Minibinder variants against a DUF1857 domain-containing protein

The target was a DUF1857 domain-containing protein from Neisseriales, possibly a single domain of it. Its site combined a helical face, bearing tyrosines and acidic residues, with neighboring strands and loops.

Target sequence: MIFEHLVEINDPNNPMLTTLTPAQVWRGLMWRAEKPQDFQEDITELEIIEQGDDFLVREFALGKLNIRDHIEWDTGREIIYDTQPNDQHGGGVLTMRLEQPEPLHLFVRFIYRTSLPETATPGSEAAEDAYYASYVKSAYQEADIDTVRRIRELAAAGLLGKD

Starting design, an 87-residue helical minibinder: LTIEERGKLALEAVDIFLDFSETSGVSEEDLEKIRSILAEKEEAHKKGEITSEDIREMGRLLFEIAQKYGRALRVHLARLMDPFADN

Modelled complex:
């Protein structure tokens, strides 16, 4: 299953939202990669297995669920999380791309590539498989909104710099 | 995969979800529903009697429960969905 979710960062029609710069949002996205426990409170046993100038390999747990991912990024543009499949889950790829099509319009595009079938399951269960795919999409879209919300909190706390 | 192999993966996914649910504010009533279906379907699997409908029944219960709680539980379930989808 492949799907995208575009999240608007700045909304000039919403006076309750503080404008964030591309650099602030990028630092927030990097914070999520480097300190994921600040975005997902249920993460335990975090280990940095390997690290370089533009990549990171992490291992952590969510209860009994074990996660190992390879993260690589292009500074100021995008981060790619490649979660390795194991005997518990099929893994997948999440790309977070920072986009500014116009000076006042800043977005993060979340791009998911999962092993879960969209609708191509043989037999009489096609409606149930469509429900499963819709459920996964909805759950990840909610997580994306929460990621942006957490980035705003870090910015409001002065932790993402001024520019 | 055979039905027995799929059954094993589904049972492991239910166990993983139960473990996470125990620390995620899930009610004792809902935890008992998960424990009950896990025990029932484990017995069917041991006897070589587990079916595709048993696997789907487990998935439906986890969906129903996860929808009642916060995003962390729903995302956790989303990561575990491969065994419940008919391949």
């Amino acid at each position: 299953m492949i799907f995208e979710h575009l999240v608007e960062i700045n909304d000039p029609n919403n006076p309750m939202l503080t404008t964030l710069t591309p650099a602030q949002v990028w630092r927030g996205l990097m914070w999520r990669a480097e300190k994921p426990q600040d975005f997902q409170e249920d993460i335990t046993e975090l280990e940095i297995i390997e690290q370089g100038d533009d990549f990171l390999v992490r291992e952590f747990a969510l209860g009994k669920l074990n996660i190992r991912d390879h993260i690589e990024w292009d500074t100021g543009r995008e981060i790619i999380y490649d979660t390795q499949p194991n005997d518990q889950h099929g893994g997948g790829v999440l790309t977070m791309r920072l986009e500014q099509p116009e000076p006042l319009h800043l977005f993060v595009r979340f791009i998911y590539r999962t092993s879960l079938p969209e609708t191509a399951t043989p037999g009489s269960e096609a409606a149930e498989d469509a429900y499963y795919a819709s459920y996964v999409k909805s759950a990840y879209q909610e997580a994306d909104i929460d990621t942006v919300r957490r980035i705003r909190e870090l910015a409001a706390a002065g932790l993402l710099g001024k520019d | 995969l055979t039905i027995e192999e799929r059954g094993k993966l589904a049972l492991e996914a239910v166990d993983i979800f139960l473990d996470f649910s125990e620390t995620s504010g899930v009610s004792e009533e809902d935890l008992e529903k998960i424990r009950s279906i896990l025990a029932e379907k484990e017995e069917a699997h041991k006897k070589g009697e587990i079916t595709s409908e048993d696997i789907r029944e487990m998935g439906r219960l986890l969906f129903e429960i996860a929808q009642k709680y916060g995003r962390a539980l729903r995302v956790h379930l989303a990561r575990l969905m491969d065994p419940f989808a008919d391949n």

All structures and binding effects described here were computed, and none was measured. Each variant was built on and compared with the template, meaning the best design up to that point. Residues belong to the binder unless marked as the target's.

1. L77->Y replaced a helix 4 leucine that rested against target Y135. With this swap, predicted binding was greatly impaired relative to the template. No reliable bound arrangement emerged, so the new contacts were unknown, but the tyrosine may have been too bulky for the space beside the target helix.

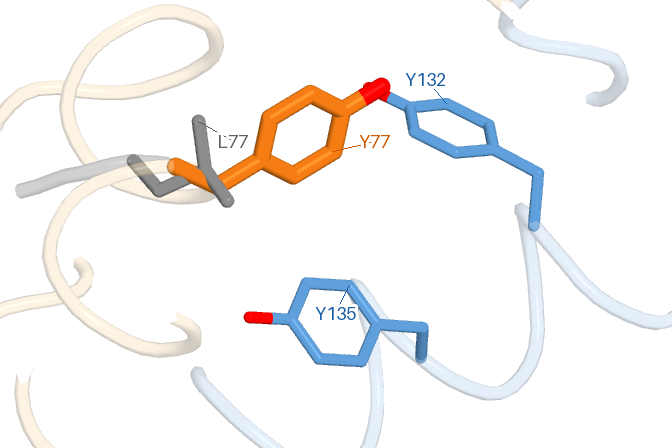
L77->Y beside target Y132 and Y135, with the old side chain in gray, the new one in orange and target residues in blue. Here and below, any dashes link polar atoms that lie close in one sampled model; the text counts only contacts that most of the models share.

2. R60->H + H76->N + M81->E changed a helix 3 arginine paired with target E128, and two helix 4 residues: H76, against target L62 and L65, and M81, against target Y132 and V136. As modeled, the set appeared to impair binding. H60 only grazed the target, N76 hydrogen-bonded to target Q40 and D42, and E81 lay against target L116 and V136. A lost salt bridge and polar groups in greasy surroundings were plausible costs, though their effects could not be separated.

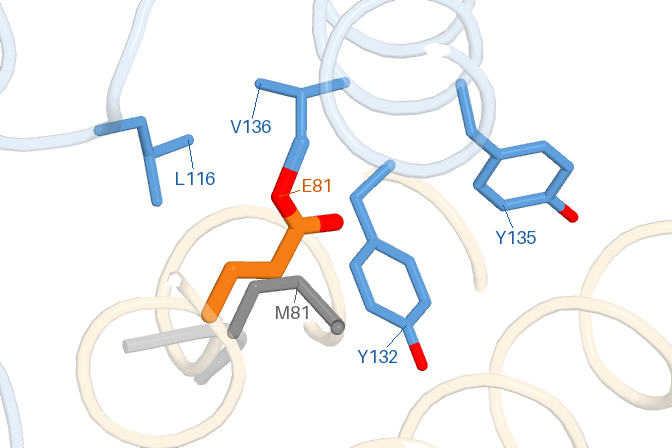
M81->E with target L116, Y132, Y135 and V136.

3. R56->P removed a helix 3 arginine that formed salt bridges with target E125, E128 and D129. The complex was predicted to hold together far less tightly than the template's. The binder could not be placed with confidence. Besides giving up the charge pairs, proline lacks a backbone NH and probably disturbed the helix.

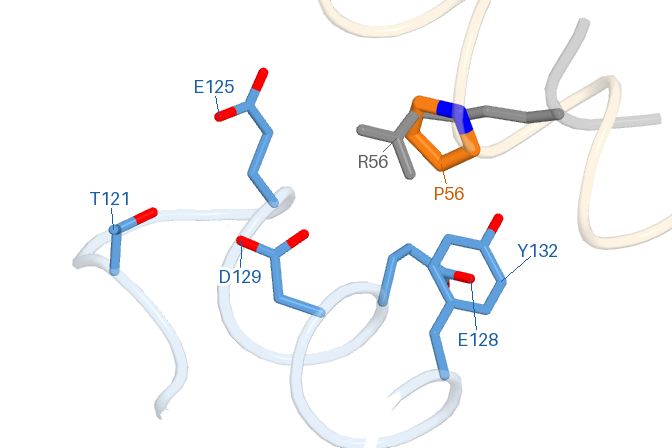
R56->P with target E125, E128, D129 and Y132.

4. H76->L changed the helix 4 histidine lying against target L62 and L65. The swap was predicted to make the binder far superior to the template, and it was carried forward. L76 touched the same two leucines, while V75 lost contact with target A139. The gain likely came from matching a hydrophobic patch with a hydrocarbon side chain, which avoided burying histidine's polar nitrogens.

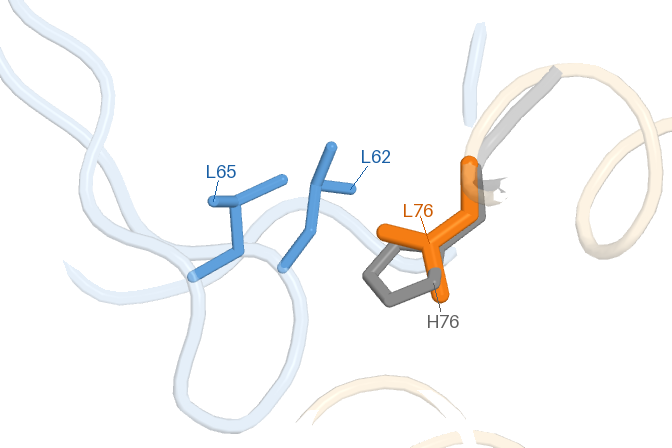
H76->L with target L62 and L65.

5. D19->Q altered a helix 1 aspartate that leaned on target K64 and hydrogen-bonded to its backbone. Binding was expected to be greatly diminished. Q19 kept both interactions and also reached target G63, so the contacts did not explain the result. The negative charge near the lysine may have mattered.

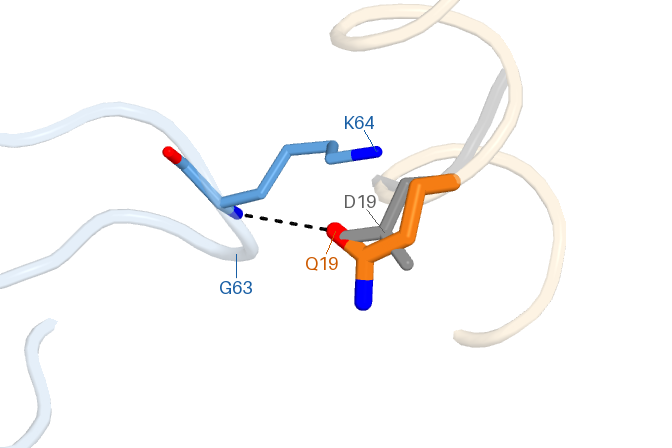
D19->Q with target G63 and K64.

6. R74->W replaced the helix 4 arginine that formed a salt bridge with target E142. The prediction was that it weakened binding sharply. W74 settled against target Y135 and A139, but this nonpolar contact apparently could not make up for the lost charge pair.

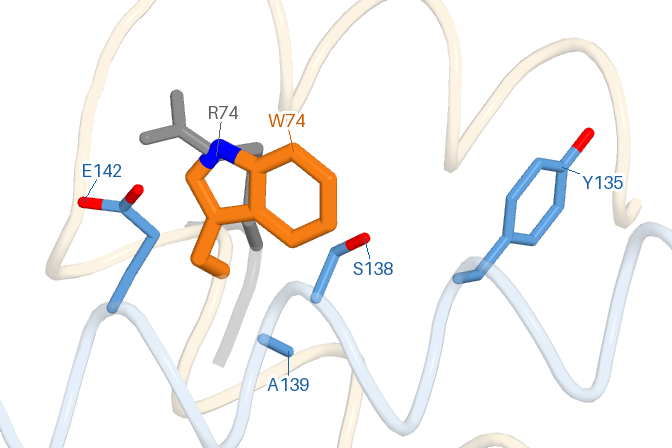
R74->W with target Y135, A139 and E142.

7. G59->Q + F63->L + F84->L spanned helices 3 and 4. F63 had rested on target Y131 and Y135, while G59 and F84 only brushed target Y132. Carrying these swaps, the binder was impaired in predicted binding. Q59 met target Y132, L63 touched all three tyrosines, L84 had no lasting contact, and M81 lost target L116. Removing two aromatic rings may have cost more than the added contacts returned, but no single swap could be blamed.

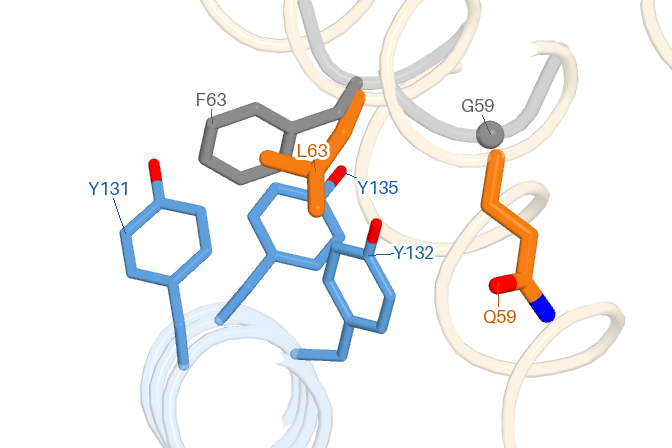
G59->Q + F63->L with target Y131, Y132 and Y135.

8. F20->S exchanged the helix 1 phenylalanine that covered target D42 and L62. In the model, this appeared to impair binding severely. No dependable complex was obtained. A small polar serine presumably could not replace the ring's cover over the target leucine.

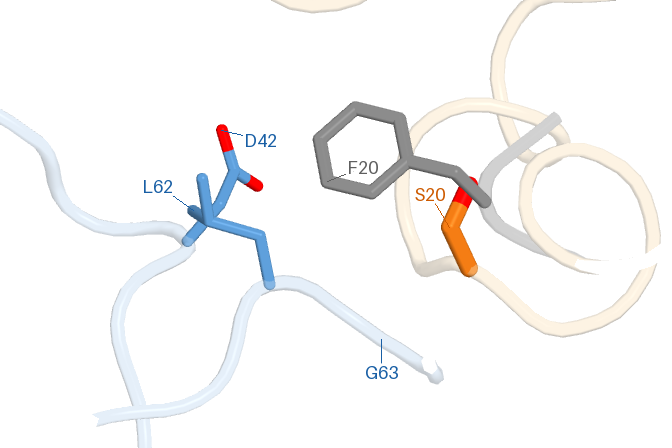
F20->S, laid onto the earlier design's pose, with target D42, L62 and G63.

9. R71->T replaced a helix 4 arginine that lay along target E142, A143 and D146, forming a salt bridge with the last. The modeled complex bound more tightly than the template's, and this variant became the template. T71 still touched target E142 and A143 and now hydrogen-bonded to target D146, while V75 gained contacts with target A139 and Y140. The shorter side chain may have let the helices sit together better while keeping a polar link.

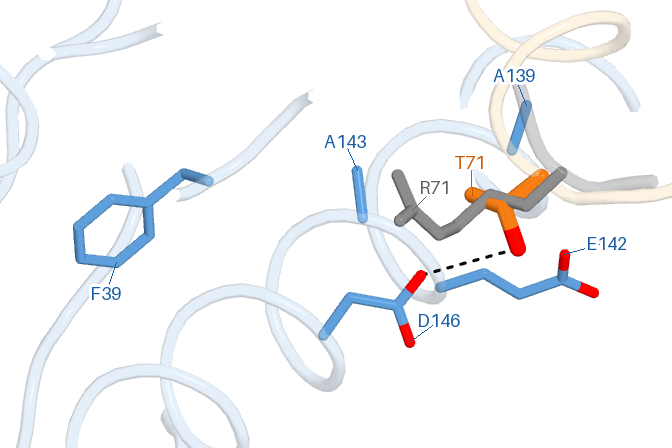
R71->T with target E142, A143 and D146.

10. R56->H + F63->I + L73->V changed the arginine paired with target E128 and D129, the phenylalanine then on target Y132 and Y135, and a helix 4 leucine without regular target contact. Together they were predicted to make the binder superior to the template, and all three were kept. H56 lay against target E128 and Y132 and hydrogen-bonded to the latter. I63 touched target Y131, Y132 and Y135, and V73 skimmed target Y135. A66 and Q67 also gained contact with that tyrosine, although Q67 and D82 each lost a hydrogen bond. A closer fit of helix 3 along the tyrosines was a likely reason, with the credit belonging to the set.

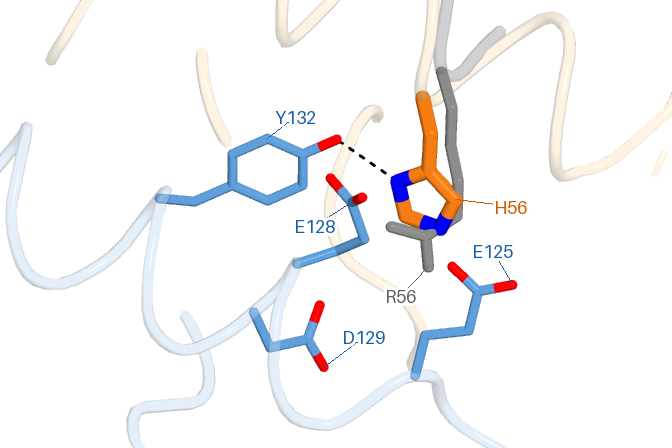
R56->H with target E125, E128, D129 and Y132.

11. A72->M lengthened a helix 4 alanine that only just reached target Q40 and D42. Expected binding was essentially unaltered, and the template stayed. M72 rested on target Q40, a polar loop residue that probably offered little hydrophobic reward.

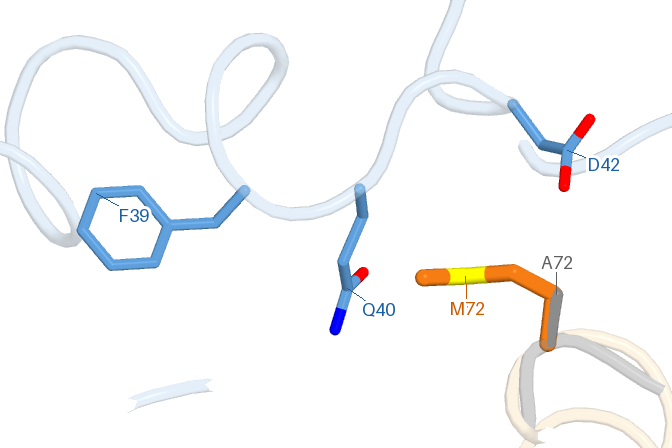
A72->M with target F39, Q40 and D42.

12. Q67->W replaced a helix 3 glutamine lying against target Y135. The prediction was that binding stayed about the same, and the swap was not kept. W67 touched target Y135 and S138, but perhaps remained too exposed for its larger surface to help.

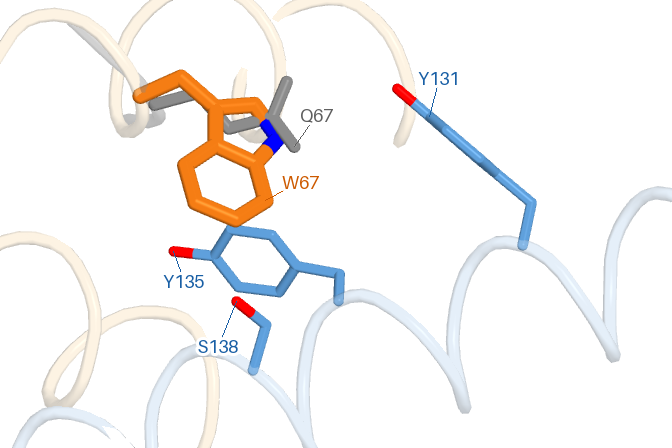
Q67->W with target Y131, Y135 and S138.

13. I63->Y + A72->Y + L76->E changed the isoleucine among the target tyrosines, the alanine near target Q40 and D42, and the leucine on target L62 and L65. With these swaps, predicted binding fell below the template's. Y63 hydrogen-bonded to target Y131 and Y72 to target D146, but H56 and T71 lost their earlier hydrogen bonds, and E76 kept only target L65. A charge on the leucine patch was a likely cost, consistent with variant 4, though it was not tested alone.

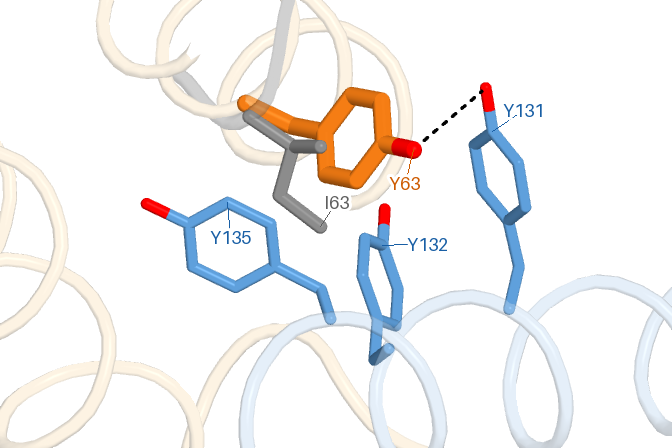
I63->Y with target Y131, Y132 and Y135.

14. I63->M + E64->H + A78->M altered the same isoleucine, a neighboring glutamate that grazed target Y131, and a helix 4 alanine against target V136 and Y140. When modeled, the combination appeared to impair binding. M63 retained the tyrosine contacts, H64 made no consistent contact, and M78 extended to target Y135 and A139. Meanwhile L80 lost target L65 and M81 lost target V136. Extra bulk at position 78 may have shifted helix 4, although the other swaps could have contributed.

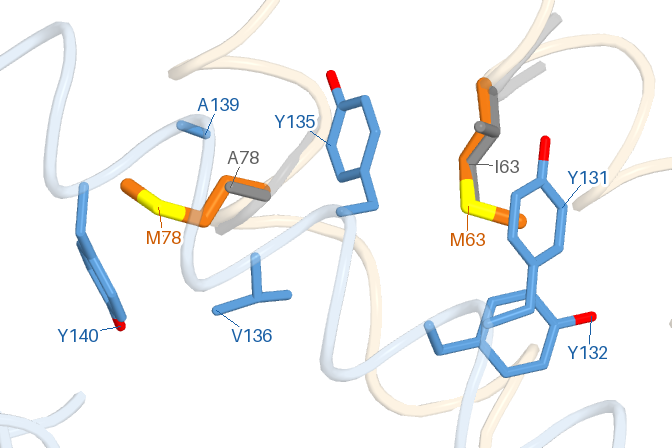
I63->M + A78->M with target Y131, Y132, Y135, V136, A139 and Y140.

15. V75->W + A78->F + D86->L replaced a helix 4 valine on target Y140, the alanine on target V136 and Y140, and a loop aspartate that made a backbone hydrogen bond to target D129 despite their like charges. The complex was predicted to be far less tight than the template's. W75 reached target F60 and L62, F78 met target A139 and Y140, and L86 had no stable contact. Hydrogen bonds from D19 to target K64 and from D82 to target S115 disappeared. The two large rings may have wedged the surfaces apart, but none of the swaps was isolated.

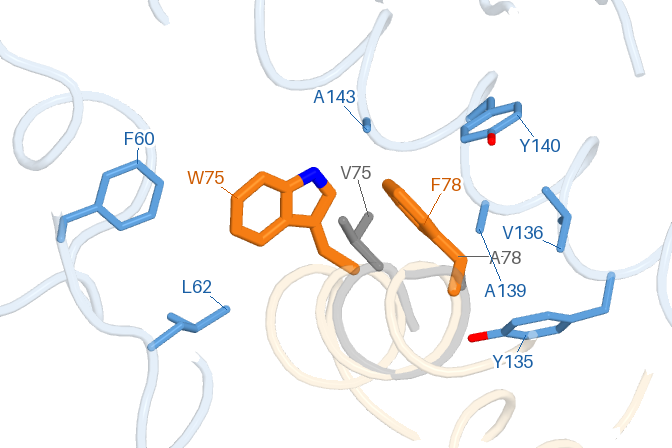
V75->W + A78->F with target F60, L62, V136, A139 and Y140.

The best design overall was variant 10, which carried R56->H + F63->I + R71->T + L73->V + H76->L. It was predicted to bind far better than the start, with a confidently modeled interface.

Final sequence: LTIEERGKLALEAVDIFLDFSETSGVSEEDLEKIRSILAEKEEAHKKGEITSEDIHEMGRLLIEIAQKYGTAVRVLLARLMDPFADN

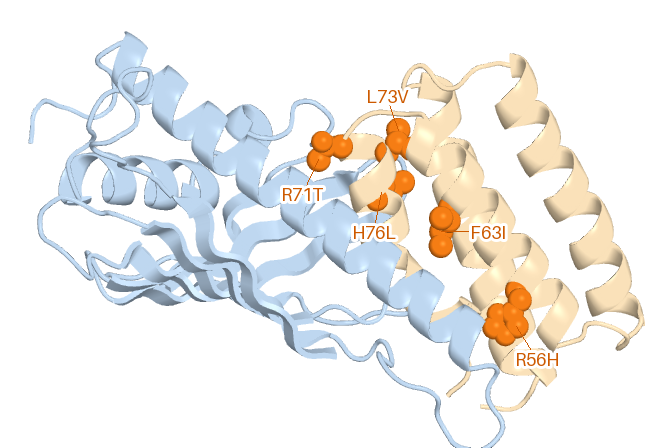
The final complex, with the target in pale blue, the binder in pale orange and side chains that differ from the start as orange spheres.

Overall, the predictions favored hydrophobic cover for target L62 and L65, supplied by leucine at 76 and phenylalanine at 20. Along the target helix they favored leucine at 77 and a short hydrogen-bonding threonine at 71, with aspartate at 19 near target K64 and arginine at 74 opposite target E142 as the charges to keep. Combined swaps gave more tentative support to compact V75 and A78, nonpolar M81, and H56 with I63 against the target tyrosines. Larger side chains at 67 or 72 alone brought no predicted gain. The predictions argued against proline at 56, serine at 20, glutamine at 19, tryptophan at 74 and tyrosine at 77, and, less directly, against charges at 76 or 81 and added bulk at 75 and 78.